Interviewer: The target is a DUF1652 domain-containing protein from Pseudomonas: MLSTLELRHLIESAFLPLSCECRIDPGGSLHAQIFEPVTGRVELLVTGIPASSLSGNLAITKLIGDIRHDLKATHERRGLQRIR

The starting antibody Fv, numbered sequentially along each chain, is: VH: QVQLVQSGAEVKKPGASVKVSCKAFGYNFDYYLIHWVRQAPGQGLEWVGWILPLLDDTNYAQKFQGRVTMTRDTSISTAYMELSRLRSDDTAVYYCARVIPKYFRADIWGQGTMVTVSS VL: DIQMTQSPSSVSASVGDRVTIACRASESISNYLNWYQQRPGKAPQLLIYAASKLESGVPSRFSGSGSGTDFTLTINSLQPEDFATYYCQQYSRNSLTFGGGTKLEIK

Predicted starting complex, target first:
């Protein structure tokens, strides 16, 4: 079983070189803020993930993949918005 | 109790490859970064790269791109660094270290592996 | 890559002395800087992180300061175990860099 601390360390390692601050609220939901460490610009905010759903390496790997996909999509949208 | 134990010293000829192992004890290996750092005799520390074992994510210093490969076997909690096309200036002690990603704190270090490259 | 320049490259001092070691980054790294100690024949050990925060178990005679490009490590009242080489290391970019080291020798 993955401890709360280990889960947070893993999630916070997964998006380097971007920084990630990860917490689990009293209701058992995981929240992650992914940001550019030099500027502090928030790249993505992930909220409301039940920590109970992250009980194994497969579930955690899938979550990380989904967030990485969303980070890529956010970057692409920002590029389009710059044109305007 | 938390420790990293590295493989023994190696002597290699120029042009060969070397693979150094780093076995983790007392913590969940999959979930922490492993840095590789080297130190030539009488010289300073030089970052080689890192690996995140669960995801098999790697990041290599530009100097070593194309010559270094970092891998792991999560079933035995072991990280590996392989350096190819060795030259005499690759002679160094190679360290692995566990890294806590917040503040990049390399808090646990292996004992080092001396790699000597000589003709 | 960000170049990290340490000064001095070596210093001789006596037990009880106060020593200050400098580290300068080629561009701003905010406070993303760690200090490591390496005793002869040993692996490095983390002393200071985030420029000024003391790692658990490190004696309070060690302190770090600075932000941006200029950083210092200060050792108050040197002890025999403090004669070692000290390295700064930046982690503000994708590629990590160490300073060249400062060797602290017993006088």
């Amino acid at each position: 079983m993955l401890s709360t601390l280990e889960l947070r360390h893993l999630i916070e390692s997964a998006f380097l070189p971007l920084s990630c601050e990860c917490r689990i609220d009293p209701g058992g939901s995981l929240h992650a803020q992914i940001f550019e460490p030099v500027t502090g610009r928030v790249e993505l905010l992930v909220t409301g993930i039940p920590a109970s759903s992250l009980s194994g390496n497969l579930a955690i790997t899938k979550l990380i993949g989904d967030i990485r996909h969303d980070l890529k999509a956010t970057h692409e949208r920002r590029g389009l918005q710059r044109i305007r | 109790q938390v420790q990293l134990v590295q493989s023994g010293a190696e002597v290699k000829k120029p042009g060969a490859s070397v693979k150094v192992s780093c076995k983790a004890f007392g913590y969940n290996f999959d979930y922490y970064l492993i840095h590789w750092v080297r130190q030539a005799p009488g010289q300073g520390l030089e970052w080689v790269g890192w690996i995140l074992p669960l995801l098999d994510d790697t990041n290599y210093a530009q100097k070593f791109q194309g010559r270094v490969t970092m891998t792991r076997d999560t079933s035995i909690s072991t990280a590996y660094m392989e350096l190819s096309r060795l030259r005499s200036d690759d002679t160094a002690v190679y360290y692995c270290a566990r890294v806590i990603p917040k503040y990049f704190r390399a808090d646990i270090w292996g004992q080092g592996t001396m790699v000597t490259v000589s003709s | 890559d960000i170049q990290m320049t340490q000064s001095p490259s070596s210093v001789s001092a006596s037990v009880g002395d106060r020593v200050t070691i400098a580290c300068r980054a080629s561009e701003s790294i905010s406070n993303y800087l760690n200090w490591y100690q390496q005793r002869p024949g040993k692996a490095p050990q983390l002393l200071i992180y985030a420029a000024s925060k003391l790692e658990s178990g490190v004696p309070s005679r060690f302190s770090g300061s600075g932000s941006g490009t200029d950083f210092t490590l200060t050792i108050n009242s040197l002890q025999p175990e403090d004669f070692a080489t000290y390295y700064c290391q930046q982690y503000s970019r994708n590629s990590l860099t160490f300073g060249g080291g400062t060797k602290l020798e017993i006088k």

Designer: Every structure and outcome here is computed, and none is measured.

Interviewer: The first mutant is VH Y32D. What happens?

Designer: This CDR-H1 tyrosine rests against target H9. Aspartate is predicted to weaken binding, so the starting design remains the running best. The mutant cannot be placed reliably, but a short, charged side chain probably replaces the ring's packing poorly.

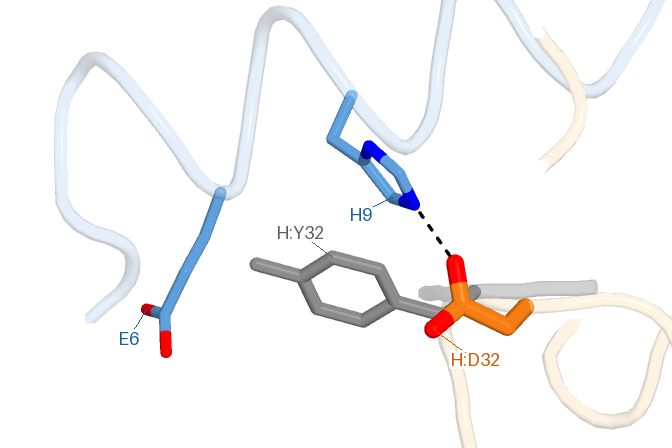
VH Y32D near target E6 and H9, with the old side chain gray, the new one orange and target residues blue. Dashes in these pictures mark polar contacts in a single prediction; the discussion ignores those that don't recur across predictions.

Interviewer: What about VH L55Y?

Designer: In CDR-H2, the leucine lies against target T61 and I64, both helical. The mutant is less likely to bind, by the model, and is dropped. Its placement is uncertain; tyrosine may be too bulky here.

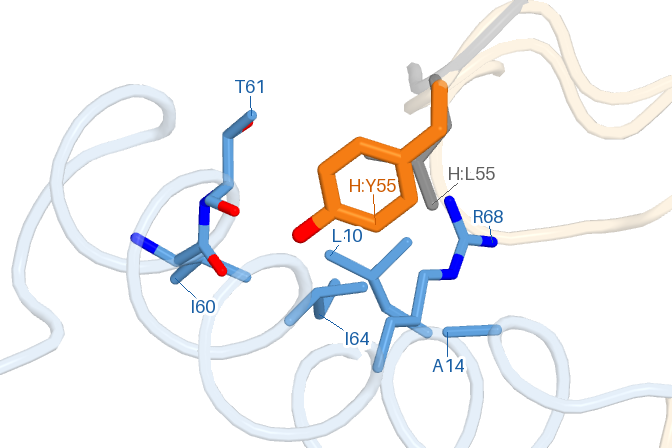
VH L55Y laid onto the earlier design's pose, with target L10, T61, I64 and R68.

Interviewer: And VH L52N, VH P101Y and VL R93F together?

Designer: VH L52 touches target L10 and S13, VH P101 meets target H9, E12 and S13, and VL R93 grazes target V38. The combination is predicted to impair binding and is discarded. No dependable structure emerges, and no single substitution can be blamed.

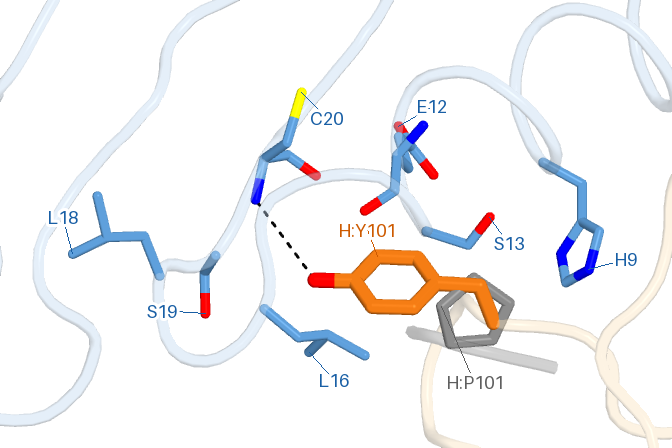
VH P101Y with target H9, E12, S13 and L16.

Interviewer: What does VH F104M do?

Designer: This CDR-H3 phenylalanine contacts L16 in a target loop. Methionine is predicted to improve binding and enters the running best. It touches the same leucine, so the contacts do not explain the gain, though a flexible chain may fit more comfortably.

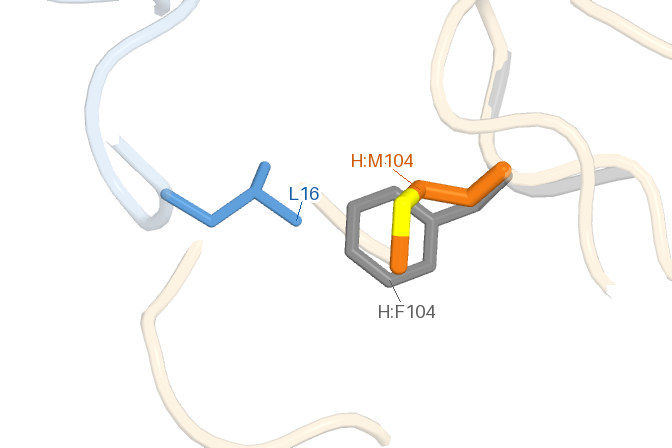
VH F104M beside target L16.

Interviewer: How about VH K102R, in the same loop?

Designer: The lysine sits near target R8, another positive charge. With arginine, the design is more likely to bind, by the model, and becomes the running best. Though still near R8, arginine forms a salt bridge with target E12, leans on E21 and hydrogen-bonds to the C22 backbone. VH I100 also gains contact with target H9. Arginine's broad guanidinium group probably reaches partners that lysine cannot.

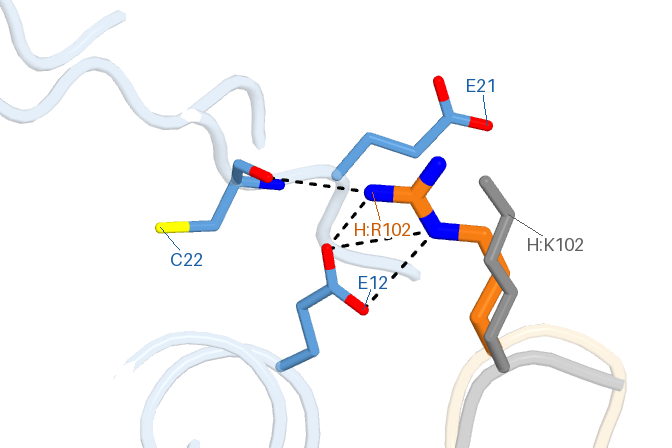
VH K102R with target E12, E21 and C22.

Interviewer: What follows from VH R102W?

Designer: That replaces the arginine engaging target E12, E21 and C22. It is predicted to weaken binding greatly, so arginine stays. The new arrangement is uncertain, but tryptophan cannot form a salt bridge, which probably contributes.

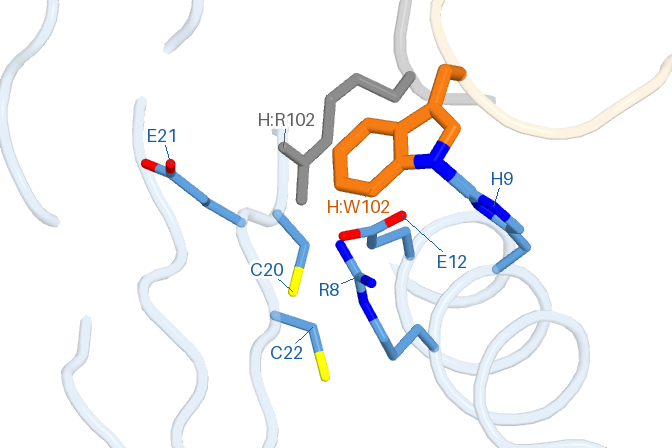
VH R102W with target R8, E12, E21 and C22.

Interviewer: How does VL S92D fare?

Designer: This CDR-L3 serine only brushes target P37 and V38. Aspartate is predicted to impair binding and is not kept. Its contacts are equally faint and offer no explanation, though a charge may be unwelcome beside these nonpolar residues.

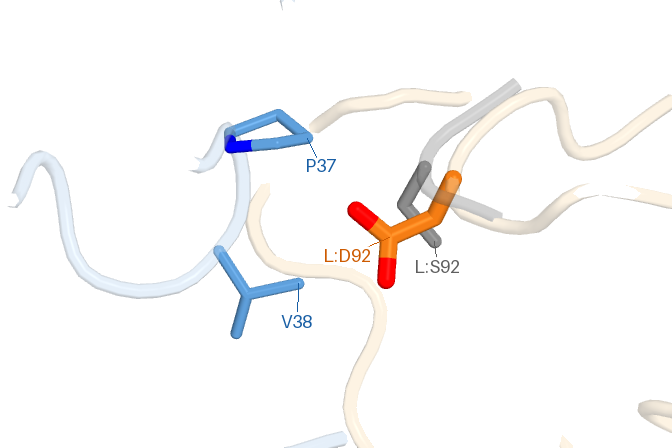
VL S92D near target P37 and V38.

Interviewer: And next door, VL R93H?

Designer: The arginine scarcely reaches target V38. Predicted binding is about the same, and the running best keeps arginine. Histidine makes similarly marginal contact, which may explain the tolerance.

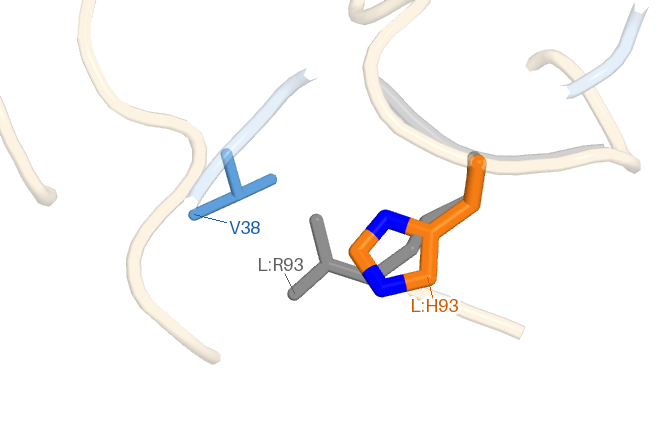
VL R93H beside target V38.

Interviewer: What happens with VH Y31I?

Designer: This CDR-H1 tyrosine lies against target L2, E6, L10 and N57, and hydrogen-bonds to N57. The mutant is about as likely to bind, by the model, so tyrosine stays. Isoleucine loses target N57 but still covers L2, E6 and L10, suggesting that this packing matters more than the hydrogen bond.

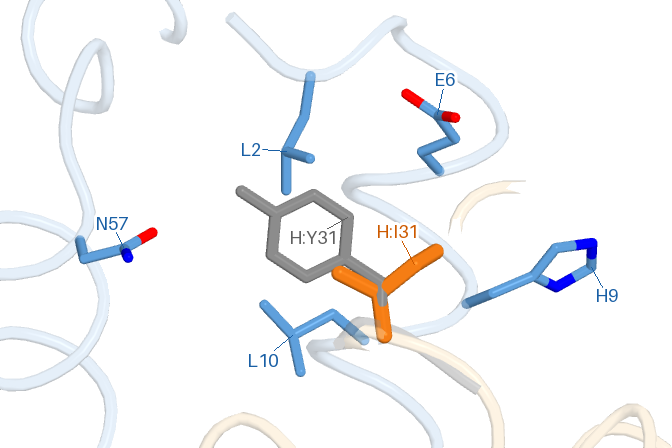
VH Y31I with target L2, E6, L10 and N57.

Interviewer: What about VH D30Y?

Designer: The aspartate just skims target N57. Tyrosine is predicted to impair binding severely and is rejected. It does settle against N57, so the contacts leave the loss unexplained. Added contact need not be favorable.

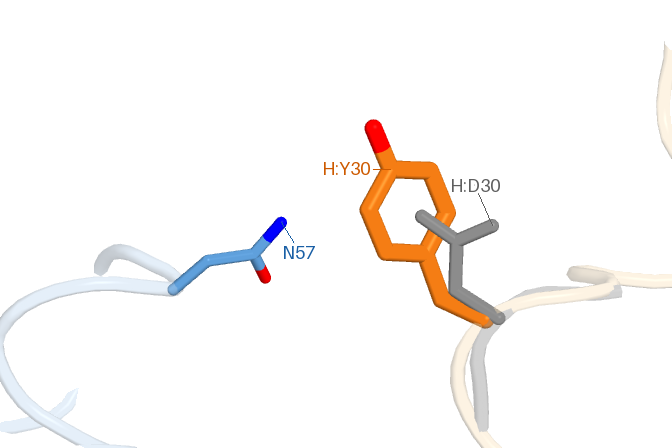
VH D30Y beside target N57.

Interviewer: How does VH L55W compare with the running best?

Designer: It replaces the leucine on target T61 and I64. By the model, this mutant is far less likely to bind, and leucine remains. Tryptophan touches target L10, A14 and I64 and hydrogen-bonds to T61. Elsewhere, VL Y32 gains a hydrogen bond to target S19, while VH L33 loses target L16. As with tyrosine here, bulk may be the problem, perhaps shifting the wider interface.

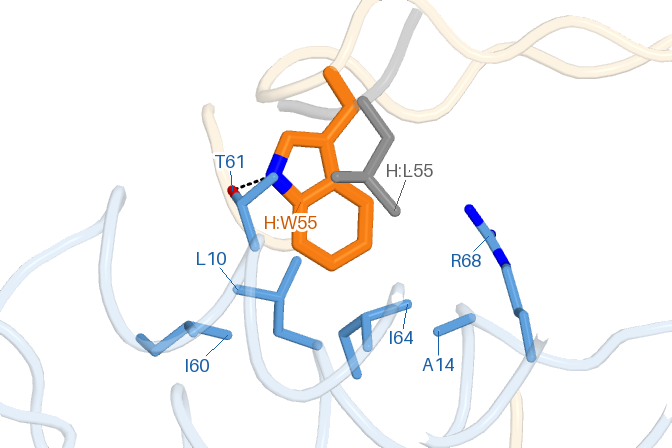
VH L55W with target L10, A14, T61 and I64.

Interviewer: And VH Y31N?

Designer: This again removes the tyrosine spanning target L2, E6, L10 and N57. Asparagine is predicted to weaken binding sharply and is set aside. It retains only target L2 and L10. Since isoleucine is tolerated, the position seems to need a sizeable hydrophobic side chain.

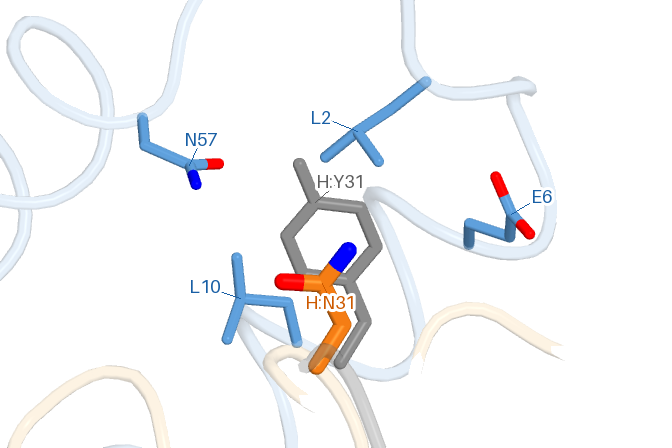
VH Y31N with target L2, E6, L10 and N57.

Interviewer: What does VH N28G do?

Designer: This CDR-H1 asparagine rests on E6 in a target helix. Glycine is predicted to strengthen binding and joins the running best. Its backbone hydrogen-bonds to E6, perhaps because glycine lets the loop adopt a shape that asparagine disfavors.

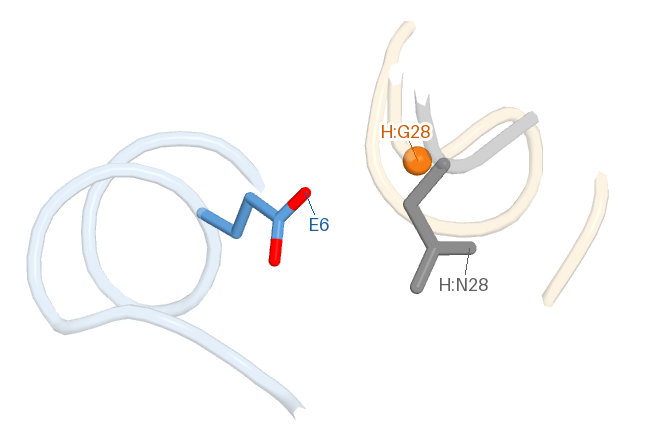
VH N28G beside target E6.

Interviewer: What about combining Y31H, L52Y and L54I, all in VH?

Designer: All three original residues touch target L10. VH Y31 also meets target L2, E6 and N57, VH L52 meets target S13, and VH L54 meets target N57. Together, the substitutions are predicted to impair binding greatly, and none is kept. There is no trustworthy placement. Packing around target L10 may suffer, but the individual effects cannot be separated.

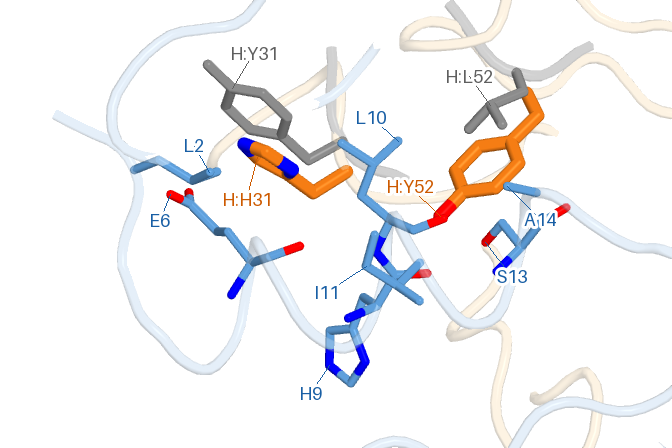
VH Y31H and L52Y laid onto the earlier design's pose, with target L2, E6, L10 and S13.

Interviewer: How does VH P101G turn out?

Designer: The proline sits against H9, E12 and S13 on a target helix. Glycine makes the design less likely to bind, by the model, so proline stays. Those contacts become faint, VH L33 loses target L16, and VH R102 loses its bond to target C22, although VL Y32 gains one to target S19. Proline probably provides both packing and loop stiffness.

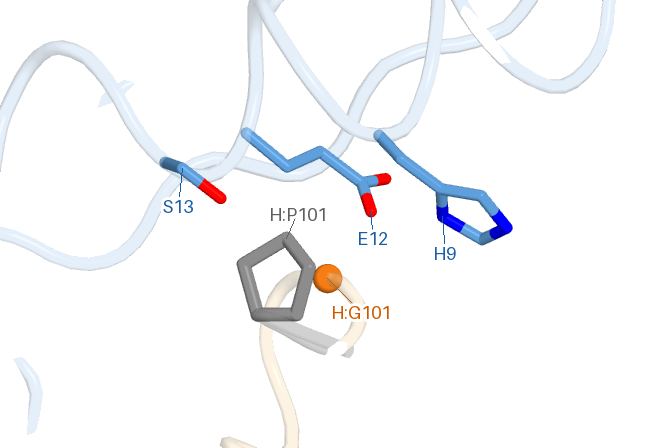
VH P101G with target H9, E12 and S13.

Interviewer: And VH W50L?

Designer: This CDR-H2 tryptophan presses against target L16. The substitution is predicted to weaken binding by a wide margin and is dropped. Leucine hardly reaches L16, and VH G28 and Y32 both lose their contacts with target E6. The large ring may help seat the whole antibody.

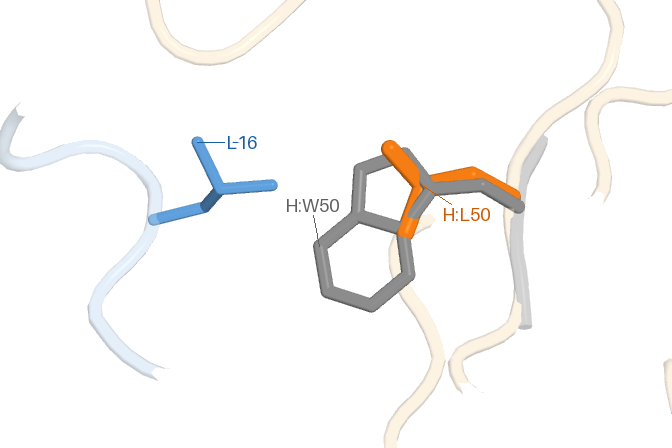
VH W50L beside target L16.

Interviewer: What happens with VH Y32F, VL S92V and VL N94G together?

Designer: In the running best, VH Y32 touches target E6 and H9, VL S92 grazes target P37 and V38, and VL N94 lies on target P17. The combination is predicted to improve binding, and all three are kept. Phenylalanine preserves the ring's contacts, valine packs against target V38, and glycine only brushes target P17. VL Y32 loses its hydrogen bond to the target P37 backbone. Added nonpolar contact may help, but no substitution can be credited alone.

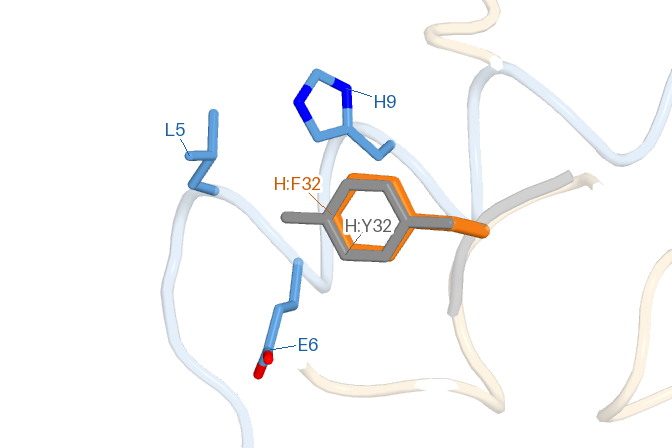
VH Y32F with target L5, E6 and H9.

Interviewer: Which design is best overall?

Designer: That last mutant, carrying VH N28G, Y32F, K102R and F104M with VL S92V and N94G. By the model, it is far more likely to bind than the starting design, and its interface is predicted with confidence. Its sequence is: VH: QVQLVQSGAEVKKPGASVKVSCKAFGYGFDYFLIHWVRQAPGQGLEWVGWILPLLDDTNYAQKFQGRVTMTRDTSISTAYMELSRLRSDDTAVYYCARVIPRYMRADIWGQGTMVTVSS VL: DIQMTQSPSSVSASVGDRVTIACRASESISNYLNWYQQRPGKAPQLLIYAASKLESGVPSRFSGSGSGTDFTLTINSLQPEDFATYYCQQYVRGSLTFGGGTKLEIK

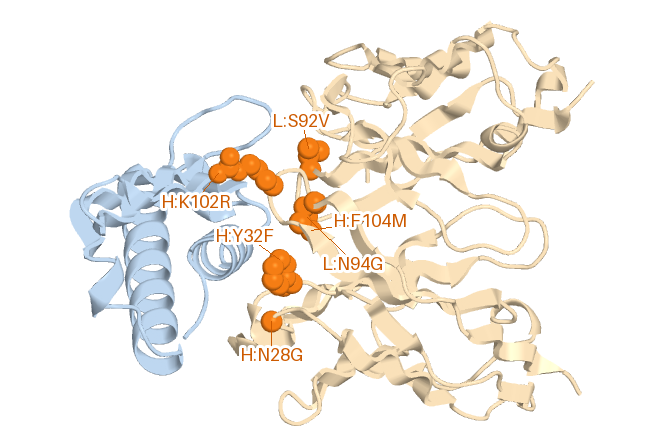
The whole final complex, with the target pale blue, the binder pale orange and side chains that differ from the start as orange spheres.

Interviewer: So what does this target want from a binder?

Designer: The predictions favor a largely hydrophobic VH surface against the target's helices. That means tyrosine or isoleucine at VH 31 over target L2, E6 and L10, an aromatic ring at VH 32 on target H9, and proline at VH 101 beside it. The best design keeps leucines at VH 52, 54 and 55, covering target L10, S13, N57, T61 and I64. Against target L16, tryptophan is favored at VH 50 and methionine at VH 104.

For polar contacts, they favor arginine at VH 102 for target E12 and the C22 backbone, and glycine at VH 28 for target E6. VH D57 pairs with target R68, though no mutant tests it. VL V92 on target V38 is supported only as part of a combination.

They disfavor bulky aromatics at VH 30, 55 and 102, aspartate at VH 32 or VL 92, asparagine at VH 31, and shrinking VH W50 or P101.